The binder, an antibody Fv, covers a short loop and the neighbouring helix faces of an HPt domain-containing protein from Geoalkalibacter. Every structure and binding change described here is computed, not measured.

Target sequence: MSSNTLPPPVDLTDLIEDLGSQKSVISSLIEQFNIDCPRYVRTLNEAICQKDGAKIEKTAHSMKSLLGIFQALQAYALAEEVEQRGRENKFEGIDALAVELNQEVERVQTYLARF

Starting design: VH: EVQLVQSGAEVKKPGASVKVSCKASGYDVIEYSMYWVRQAPGQGLEWIGEIDFEDDETNFNEKFKSRATLTVDTSTSTAYLELSSLRSEDTAVYYCARGGLDGYWGQGTLVTVSS VL: DIQMTQSPSSLSASVGDRVTITCKASQNIYILLAWFQQKPGKAPKGLIYSASRLQSGVPSRFSGSGSGTDFTLTISSLQPEDFATYYCQQIAKLPITFGQGTKVEIK

Computed backbone of the complex, before any changes:
Amino acid sequence: MSSNTLPPPVDLTDLIEDLGSQKSVISSLIEQFNIDCPRYVRTLNEAICQKDGAKIEKTAHSMKSLLGIFQALQAYALAEEVEQRGRENKFEGIDALAVELNQEVERVQTYLARF
Amino acid sequence: EVQLVQSGAEVKKPGASVKVSCKASGYDVIEYSMYWVRQAPGQGLEWIGEIDFEDDETNFNEKFKSRATLTVDTSTSTAYLELSSLRSEDTAVYYCARGGLDGYWGQGTLVTVSS
Amino acid sequence: DIQMTQSPSSLSASVGDRVTITCKASQNIYILLAWFQQKPGKAPKGLIYSASRLQSGVPSRFSGSGSGTDFTLTISSLQPEDFATYYCQQIAKLPITFGQGTKVEIK
């Protein structure tokens, strides 16, 4: 609805500056994200259903690593909260948090698809 | 299967130049850069530079920039490293390696620089 | 330039042991870290890329973890063919740089 007022889902400035001379590395990282991140979202949802705090923590940690590459700060912050709740076995409200995370990950994927 | 096959060992005198070849097979060479690394006896690995088969774009470690020349011949899928003004400390095994995320290395070429 | 510091420089282990090697980068390299194995007289062989992804044909006893500046290579159950020197490599920023190596020797 008000997508024009949202901050961009990623910031590629540092990545392009650092890797610009390694053309195939950037496209490979985007491809890796597009393969791995949806799989992590599915794994996370299953772990939440099972109330498996350790698996929630591990999966969210893996998502943070990928999101950090693209400086996807909004998605990263959500994954960090999910990670902490998994670590602490605090499942109240985690379903809603996971929905927000999934939505933000989809924004990231849509943005990266134009590259 | 990705293979990188290098030219044979060389013995050179100080002040001379050496040219090492690296023939690639098992992949489309225009999709990847080729980089060069050396390893002096009993020492670690030192990156010399890289070259893109598609547009001949190069990047060098500043240590070698004045003496190293990288070229490619896409028709033969071969990359070349030429190092000039050789010194005894240039004695090393020289490796080519395919750029990108995963690591594929040539078998190495020993270059010995002695009087 | 990004400095890559490995620990330990060498270790002695027995077949079947769990071996852990660490690599620290002097600045953020994201997940752009690879691990290589090198045996005497041989070229380096790729094991792990993107910090944690197993290269094709590499046994599953090898695993990698980490992001940012701190990375770990783990061999879950050391085999006789795993006695070698291991290097980490960053590709996040030119010049590409390597750790100094970790020699894994038979106890």

Residues are numbered sequentially along each chain, with no antibody numbering scheme. Binder residues are marked heavy or light, and the rest are the target's. At the start, acidic heavy D52, D55 and E57 meet K23, just past the G20–Q22 loop. The light chain lies against nonpolar L19, V25, L29 and I69 and reaches polar Q32 and D36. Each round modifies the incumbent, the best design so far, and substitutions carry forward only when the incumbent is replaced.

## Round 1

Q: What does heavy D28→N / heavy G99→S / light Y30→R / light R53→Y do?

A: Predicted binding is essentially unchanged, and the starting design stays. Light Y53 gives up the salt bridge to D36 and the proximity to like-charged R39, but packs against Q32, D36 and L66 and hydrogen-bonds to Y40. Heavy S99 adds a hydrogen bond to S24, light R30 still meets I69, and heavy 28 remains out of contact. Gains and losses may cancel.

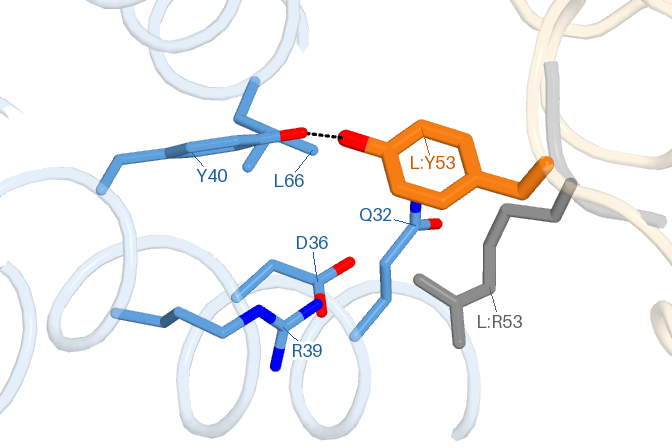
Light R53→Y with Q32, D36, R39, Y40 and L66, showing the old side chain in gray, the new in orange and target residues in blue. Only one of the repeated predictions is pictured each time, with dashes for its possible hydrogen bonds; the description keeps to bonds found in a majority of the models.

## Round 2

Q: How does heavy E57→W / heavy G100→S / light I31→S / light A92→H fare?

A: Predicted binding is far weaker, with no reliable placement of the binder. The substitutions remove heavy E57's salt bridge to K23 and shrink light I31, which lay against I69. They also enlarge heavy G100 and light A92, which only grazed the target. Lost contacts or crowding could be responsible.

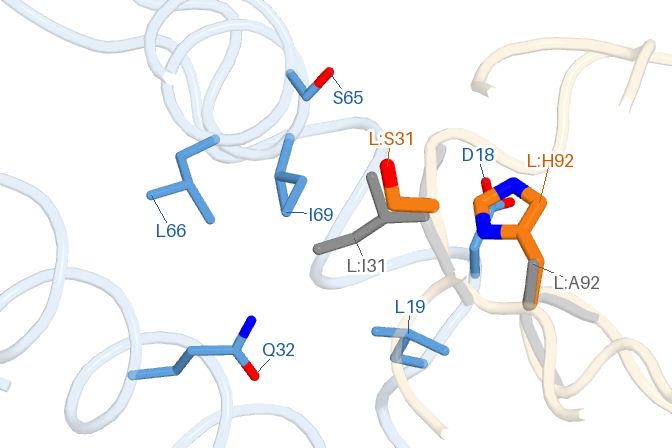
Light I31→S / light A92→H laid onto the earlier pose, with D18, L19, Q32, S65, L66 and I69.

## Round 3

Q: What follows from heavy D52→Q / heavy D55→Y / light Y30→L / light I91→F?

A: Predicted binding drops sharply, and the pose is uncertain. Two carboxylates that paired with K23 vanish together, a plausible cause. However, the side chains against I69 (light 30) and V25 (light 91) change too.

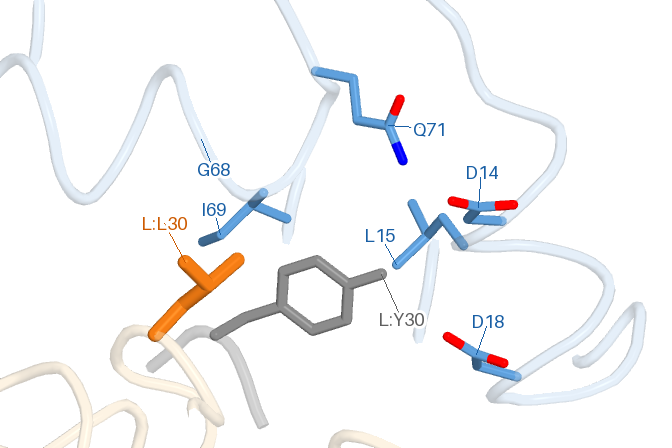
Light Y30→L with target residues including L15, D18, G68 and I69.

## Round 4

Q: What about heavy Y35→N alone?

A: Predicted binding is stronger, and this becomes the incumbent. Neither side chain at this CDR-H1 position holds a steady target contact. Elsewhere, heavy E50 now packs against S21 and hydrogen-bonds to its backbone, while light L94 gains a backbone-to-backbone hydrogen bond with D18. Removing the bulky ring may let the target's loop settle closer.

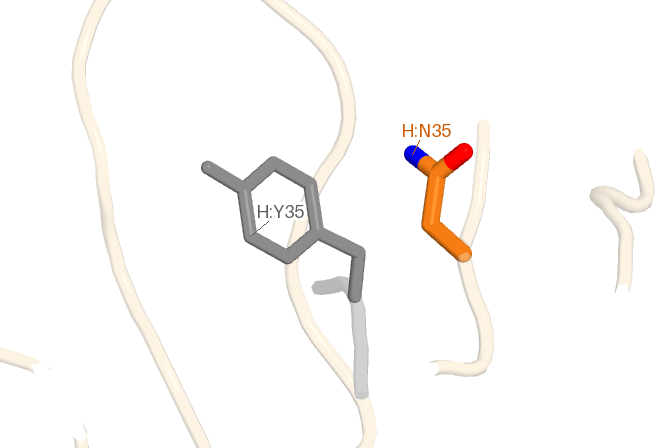
Heavy Y35→N, with no target residue close enough to draw.

## Round 5

Q: What comes of heavy I30→T / heavy E31→D / heavy L101→S / light L94→Y?

A: Predicted binding is greatly reduced, leaving no trustworthy pose. Heavy L101 lay across V25, S28 and L29, a largely nonpolar patch that serine would cover poorly. Tyrosine at light 94 might also crowd the backbone bond to D18. Heavy I30 had bonded to K23 through its backbone, and heavy E31 was marginal.

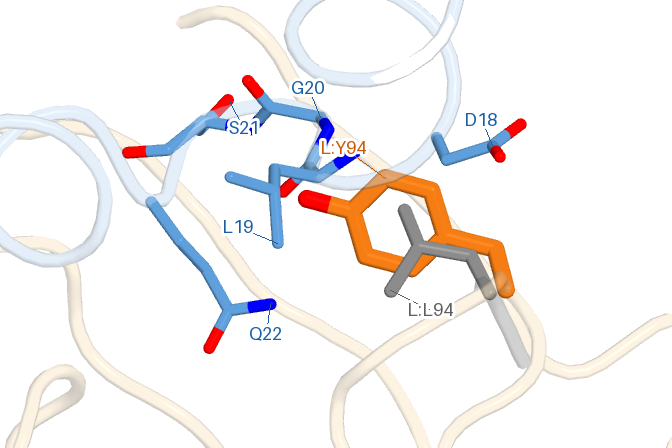
Light L94→Y laid onto the earlier pose, beside the D18–Q22 stretch.

## Round 6

Q: What does heavy E31→D do by itself?

A: Predicted binding holds about level, and the incumbent stays. The glutamate only brushed K23 and S24, and the shorter aspartate brushes S24. The charge is kept and little contact is at stake.

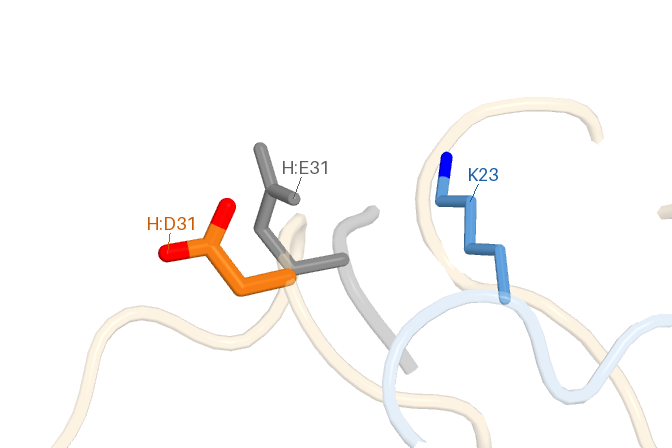
Heavy E31→D near K23.

## Round 7

Q: How does light Y30→I compare?

A: Predicted binding is weaker. Tyrosine in CDR-L1 covered both G68 and I69, whereas isoleucine reaches only I69. Reach may matter more than aromaticity, since the long arginine was tolerated here in round 1, albeit alongside other substitutions.

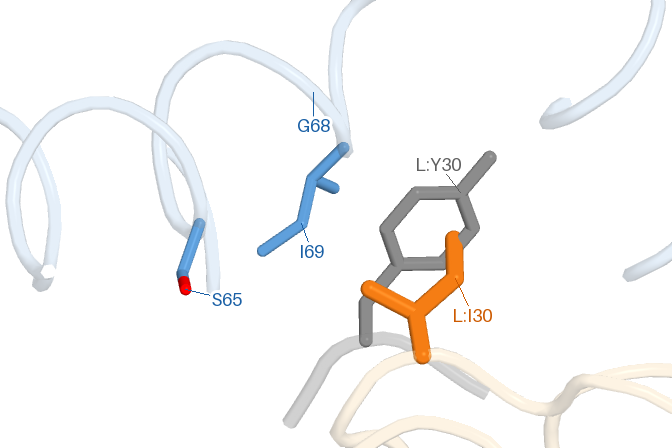
Light Y30→I with S65, G68 and I69.

## Round 8

Q: And heavy I30→T on its own?

A: There is no real change in predicted binding, so it is not kept. The backbone hydrogen bond to K23 disappears at little apparent cost. Together with round 6, this points to heavy L101→S or light L94→Y as the likelier trouble in round 5.

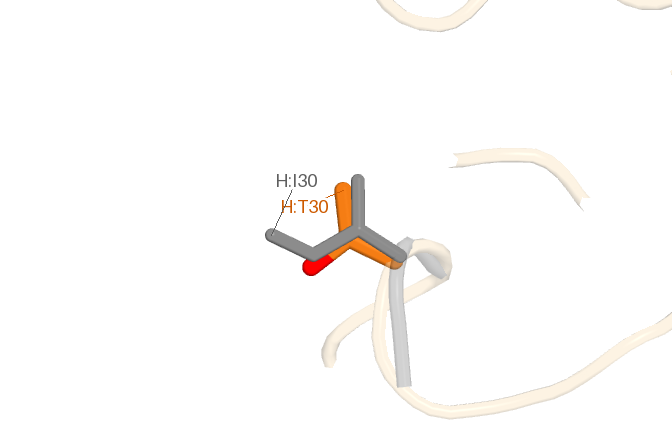
Heavy I30→T, with the old binder laid onto the new pose and no target residue close enough to draw.

## Round 9

Q: What happens with heavy E57→F / heavy N59→H / heavy L101→N / light R53→L?

A: Predicted binding is reduced. Heavy N101 merely skims V25 and S28 and loses L29, while light L53 keeps Q32 but cannot form the salt bridge to D36. Heavy H59 gains packing against G20, and heavy 57 stays marginal at S21. The losses seem to outweigh the gain, though neither is tested alone.

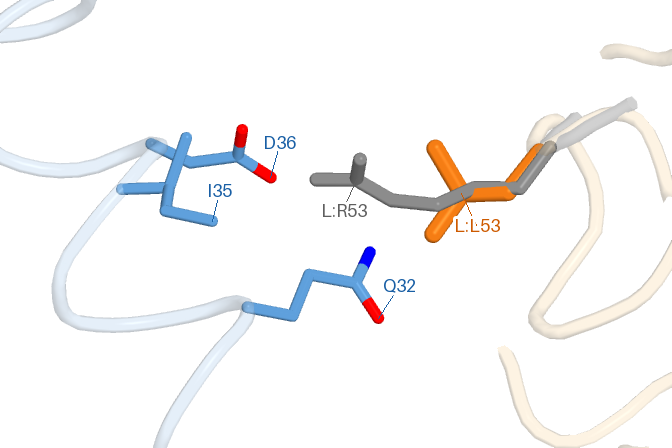
Light R53→L with Q32, I35 and D36.

## Round 10

Q: What is the effect of heavy Y32→H?

A: Predicted binding weakens. Histidine keeps the packing against S24 and even adds a hydrogen bond, but heavy L101 loses touch with L29. An exposed hydrogen bond, which competes with water, may be poor compensation for nonpolar contact.

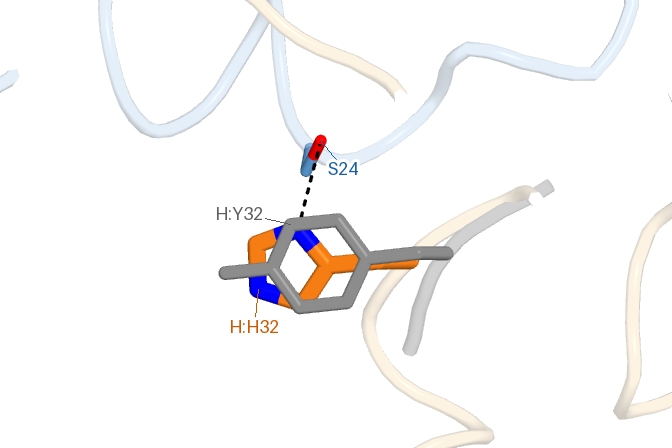
Heavy Y32→H beside S24.

## Round 11

Q: Where does heavy Y32→E / light R53→E / light L94→H lead?

A: Predicted binding is weaker, and no dependable pose emerges. Charge reversal at light 53 would turn attraction to D36 into repulsion. The ring against S24 also goes, and the residue whose backbone bonded to D18 changes, so the cause is unresolved.

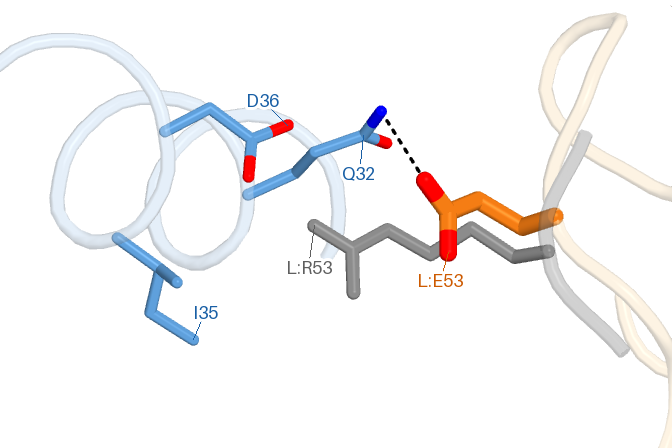
Light R53→E with Q32, I35 and D36.

## Round 12

Q: How does heavy E54→T fare?

A: Predicted binding is about the same, and the incumbent stands. Heavy 54 loses its salt bridge to K23, heavy E50 leaves S21, and light Y30 trades packing on G68 for a hydrogen bond to D18. This salt bridge appears dispensable, perhaps because other acids lie nearby.

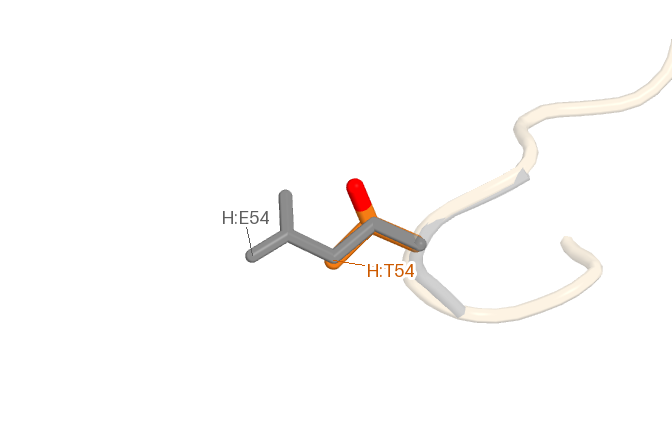
Heavy E54→T, with the old binder laid onto the new pose and no target residue close enough to draw.

## Round 13

Q: What results from heavy D52→F / heavy G100→A / light R53→I / light L94→N?

A: Predicted binding is much weaker, and the binder cannot be placed with confidence. Nonpolar side chains replace the partners of both K23 and D36, which could leave those charges unpaired. Any effect of heavy A100 near S24 and V25, or light N94 near D18, is masked.

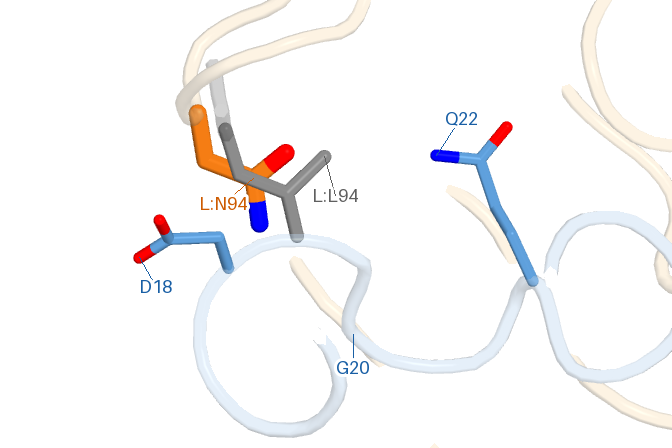
Light L94→N laid onto the earlier pose, with D18, G20 and Q22.

## Round 14

Q: What does heavy D52→W do alone?

A: Predicted binding falls steeply, again without a credible pose. A large neutral ring replaces a small CDR-H2 acid paired with K23. Lost charge and added bulk may both matter, consistent with the variants carrying glutamine or phenylalanine here.

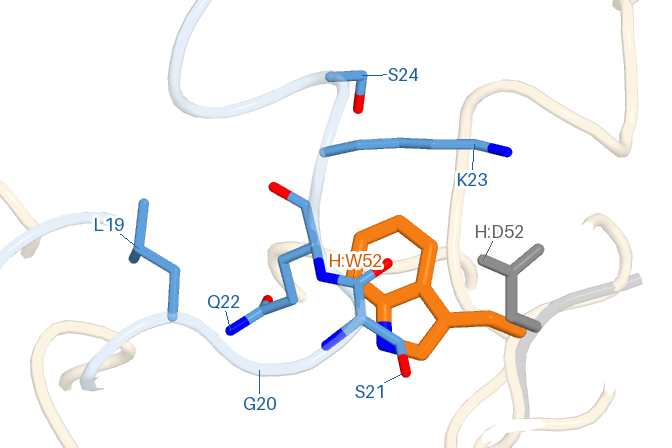
Heavy D52→W laid onto the earlier pose, beside the L19–S24 stretch.

## Round 15

Q: What about heavy I30→T / heavy G99→Y / light R53→K / light A92→L?

A: Predicted binding is improved, making this the incumbent. Heavy Y99 hydrogen-bonds to S24 through its backbone, and light L92 packs against D18, both at positions that only grazed the target before. Light K53 retains arginine's contacts, and heavy T30 just brushes K23. The contacts gained in round 4 are lost, so the closer fit at heavy 99 and light 92 may more than compensate, though neither is isolated.

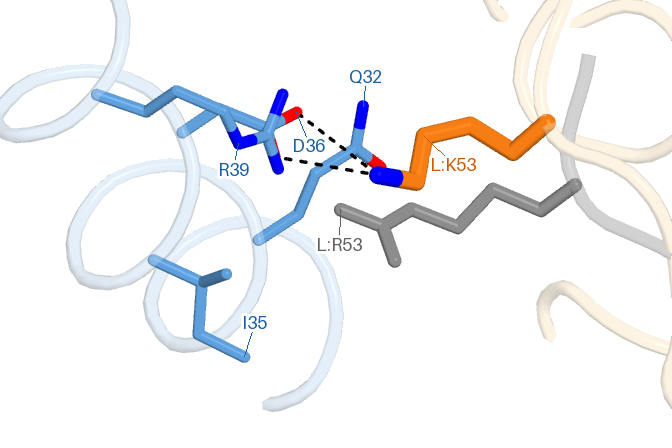
Light R53→K with Q32, I35, D36 and R39.

## Round 16

Q: How does heavy E31→D / light L32→V / light L94→N compare?

A: Predicted binding is far stronger, and this takes over as incumbent. Light L94 only packed against Q22. Asparagine hydrogen-bonds to Q22 and the backbone of L19, and the backbone bond with D18 returns. Light V32 adds I69 to its L29 contact, while heavy D31 stays peripheral. Heavy N35 now bonds to Q22, and heavy E50 packs against S21, shifting its hydrogen bond to that residue's backbone.

A small amide plausibly suits this polar loop, but the credit cannot be divided. Light N94 also appeared in round 13, where the accompanying substitutions may have overwhelmed it.

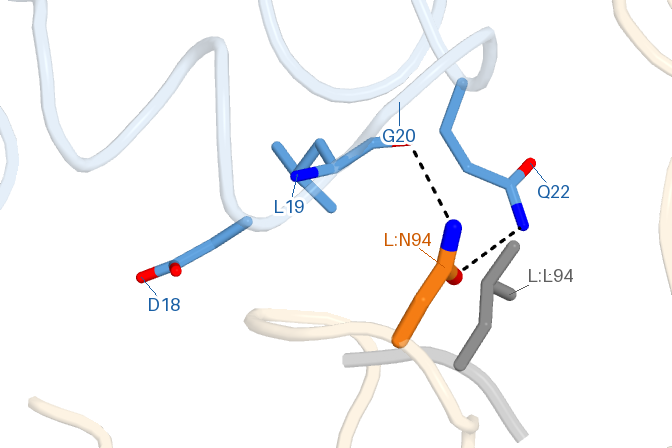
Light L94→N with D18, L19, G20 and Q22.

## Round 17

Q: What does heavy D102→E do?

A: Predicted binding is greatly reduced. Neither acid makes a steady target contact, so the contacts offer no explanation. The longer side chain might disturb the shape of CDR-H3.

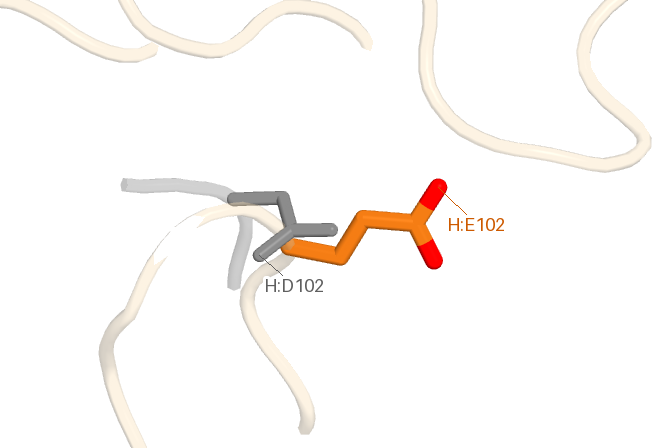
Heavy D102→E, with no target residue close enough to draw.

## The overall best

The round 16 design is best, with a confidently modelled interface and far stronger predicted binding than the start. It carries heavy I30→T / E31→D / Y35→N / G99→Y and light L32→V / R53→K / A92→L / L94→N.

Final design: VH: EVQLVQSGAEVKKPGASVKVSCKASGYDVTDYSMNWVRQAPGQGLEWIGEIDFEDDETNFNEKFKSRATLTVDTSTSTAYLELSSLRSEDTAVYYCARYGLDGYWGQGTLVTVSS VL: DIQMTQSPSSLSASVGDRVTITCKASQNIYIVLAWFQQKPGKAPKGLIYSASKLQSGVPSRFSGSGSGTDFTLTISSLQPEDFATYYCQQILKNPITFGQGTKVEIK

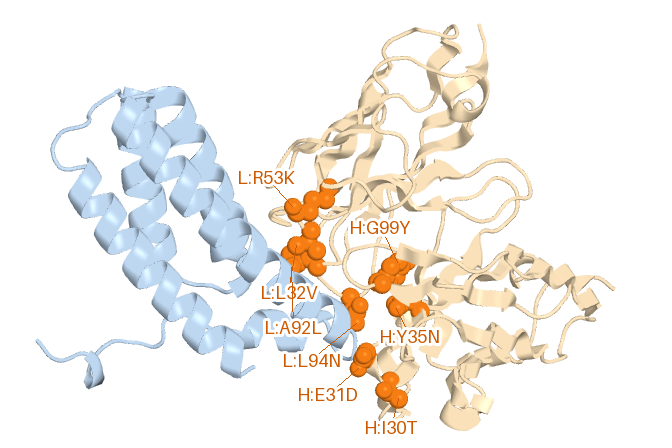
The final complex, with the target pale blue, the binder pale orange and side chains that differ from the start as orange spheres.

## What the target wants

Around D18–Q22, the predictions favor compact hydrogen-bonding side chains: asparagine at heavy 35 and light 94, supported by heavy E50. At K23 they favor a small acid at heavy 52, while the acid at heavy 54 appears optional.

The helix faces favor nonpolar cover from heavy L101 and light I31, V32 and I91, with tyrosine at light 30 reaching G68 and I69 and at heavy 32 meeting S24. A positive light 53 pairs with D36, though tyrosine was tolerated there in combination.

The predictions argue against bulk at heavy 35 or 52, isoleucine at light 30, histidine at heavy 32 and lengthening heavy D102. More tentatively, since they were tried only in combination, they disfavor a small polar heavy 101, an acidic light 53 and rings at light 94.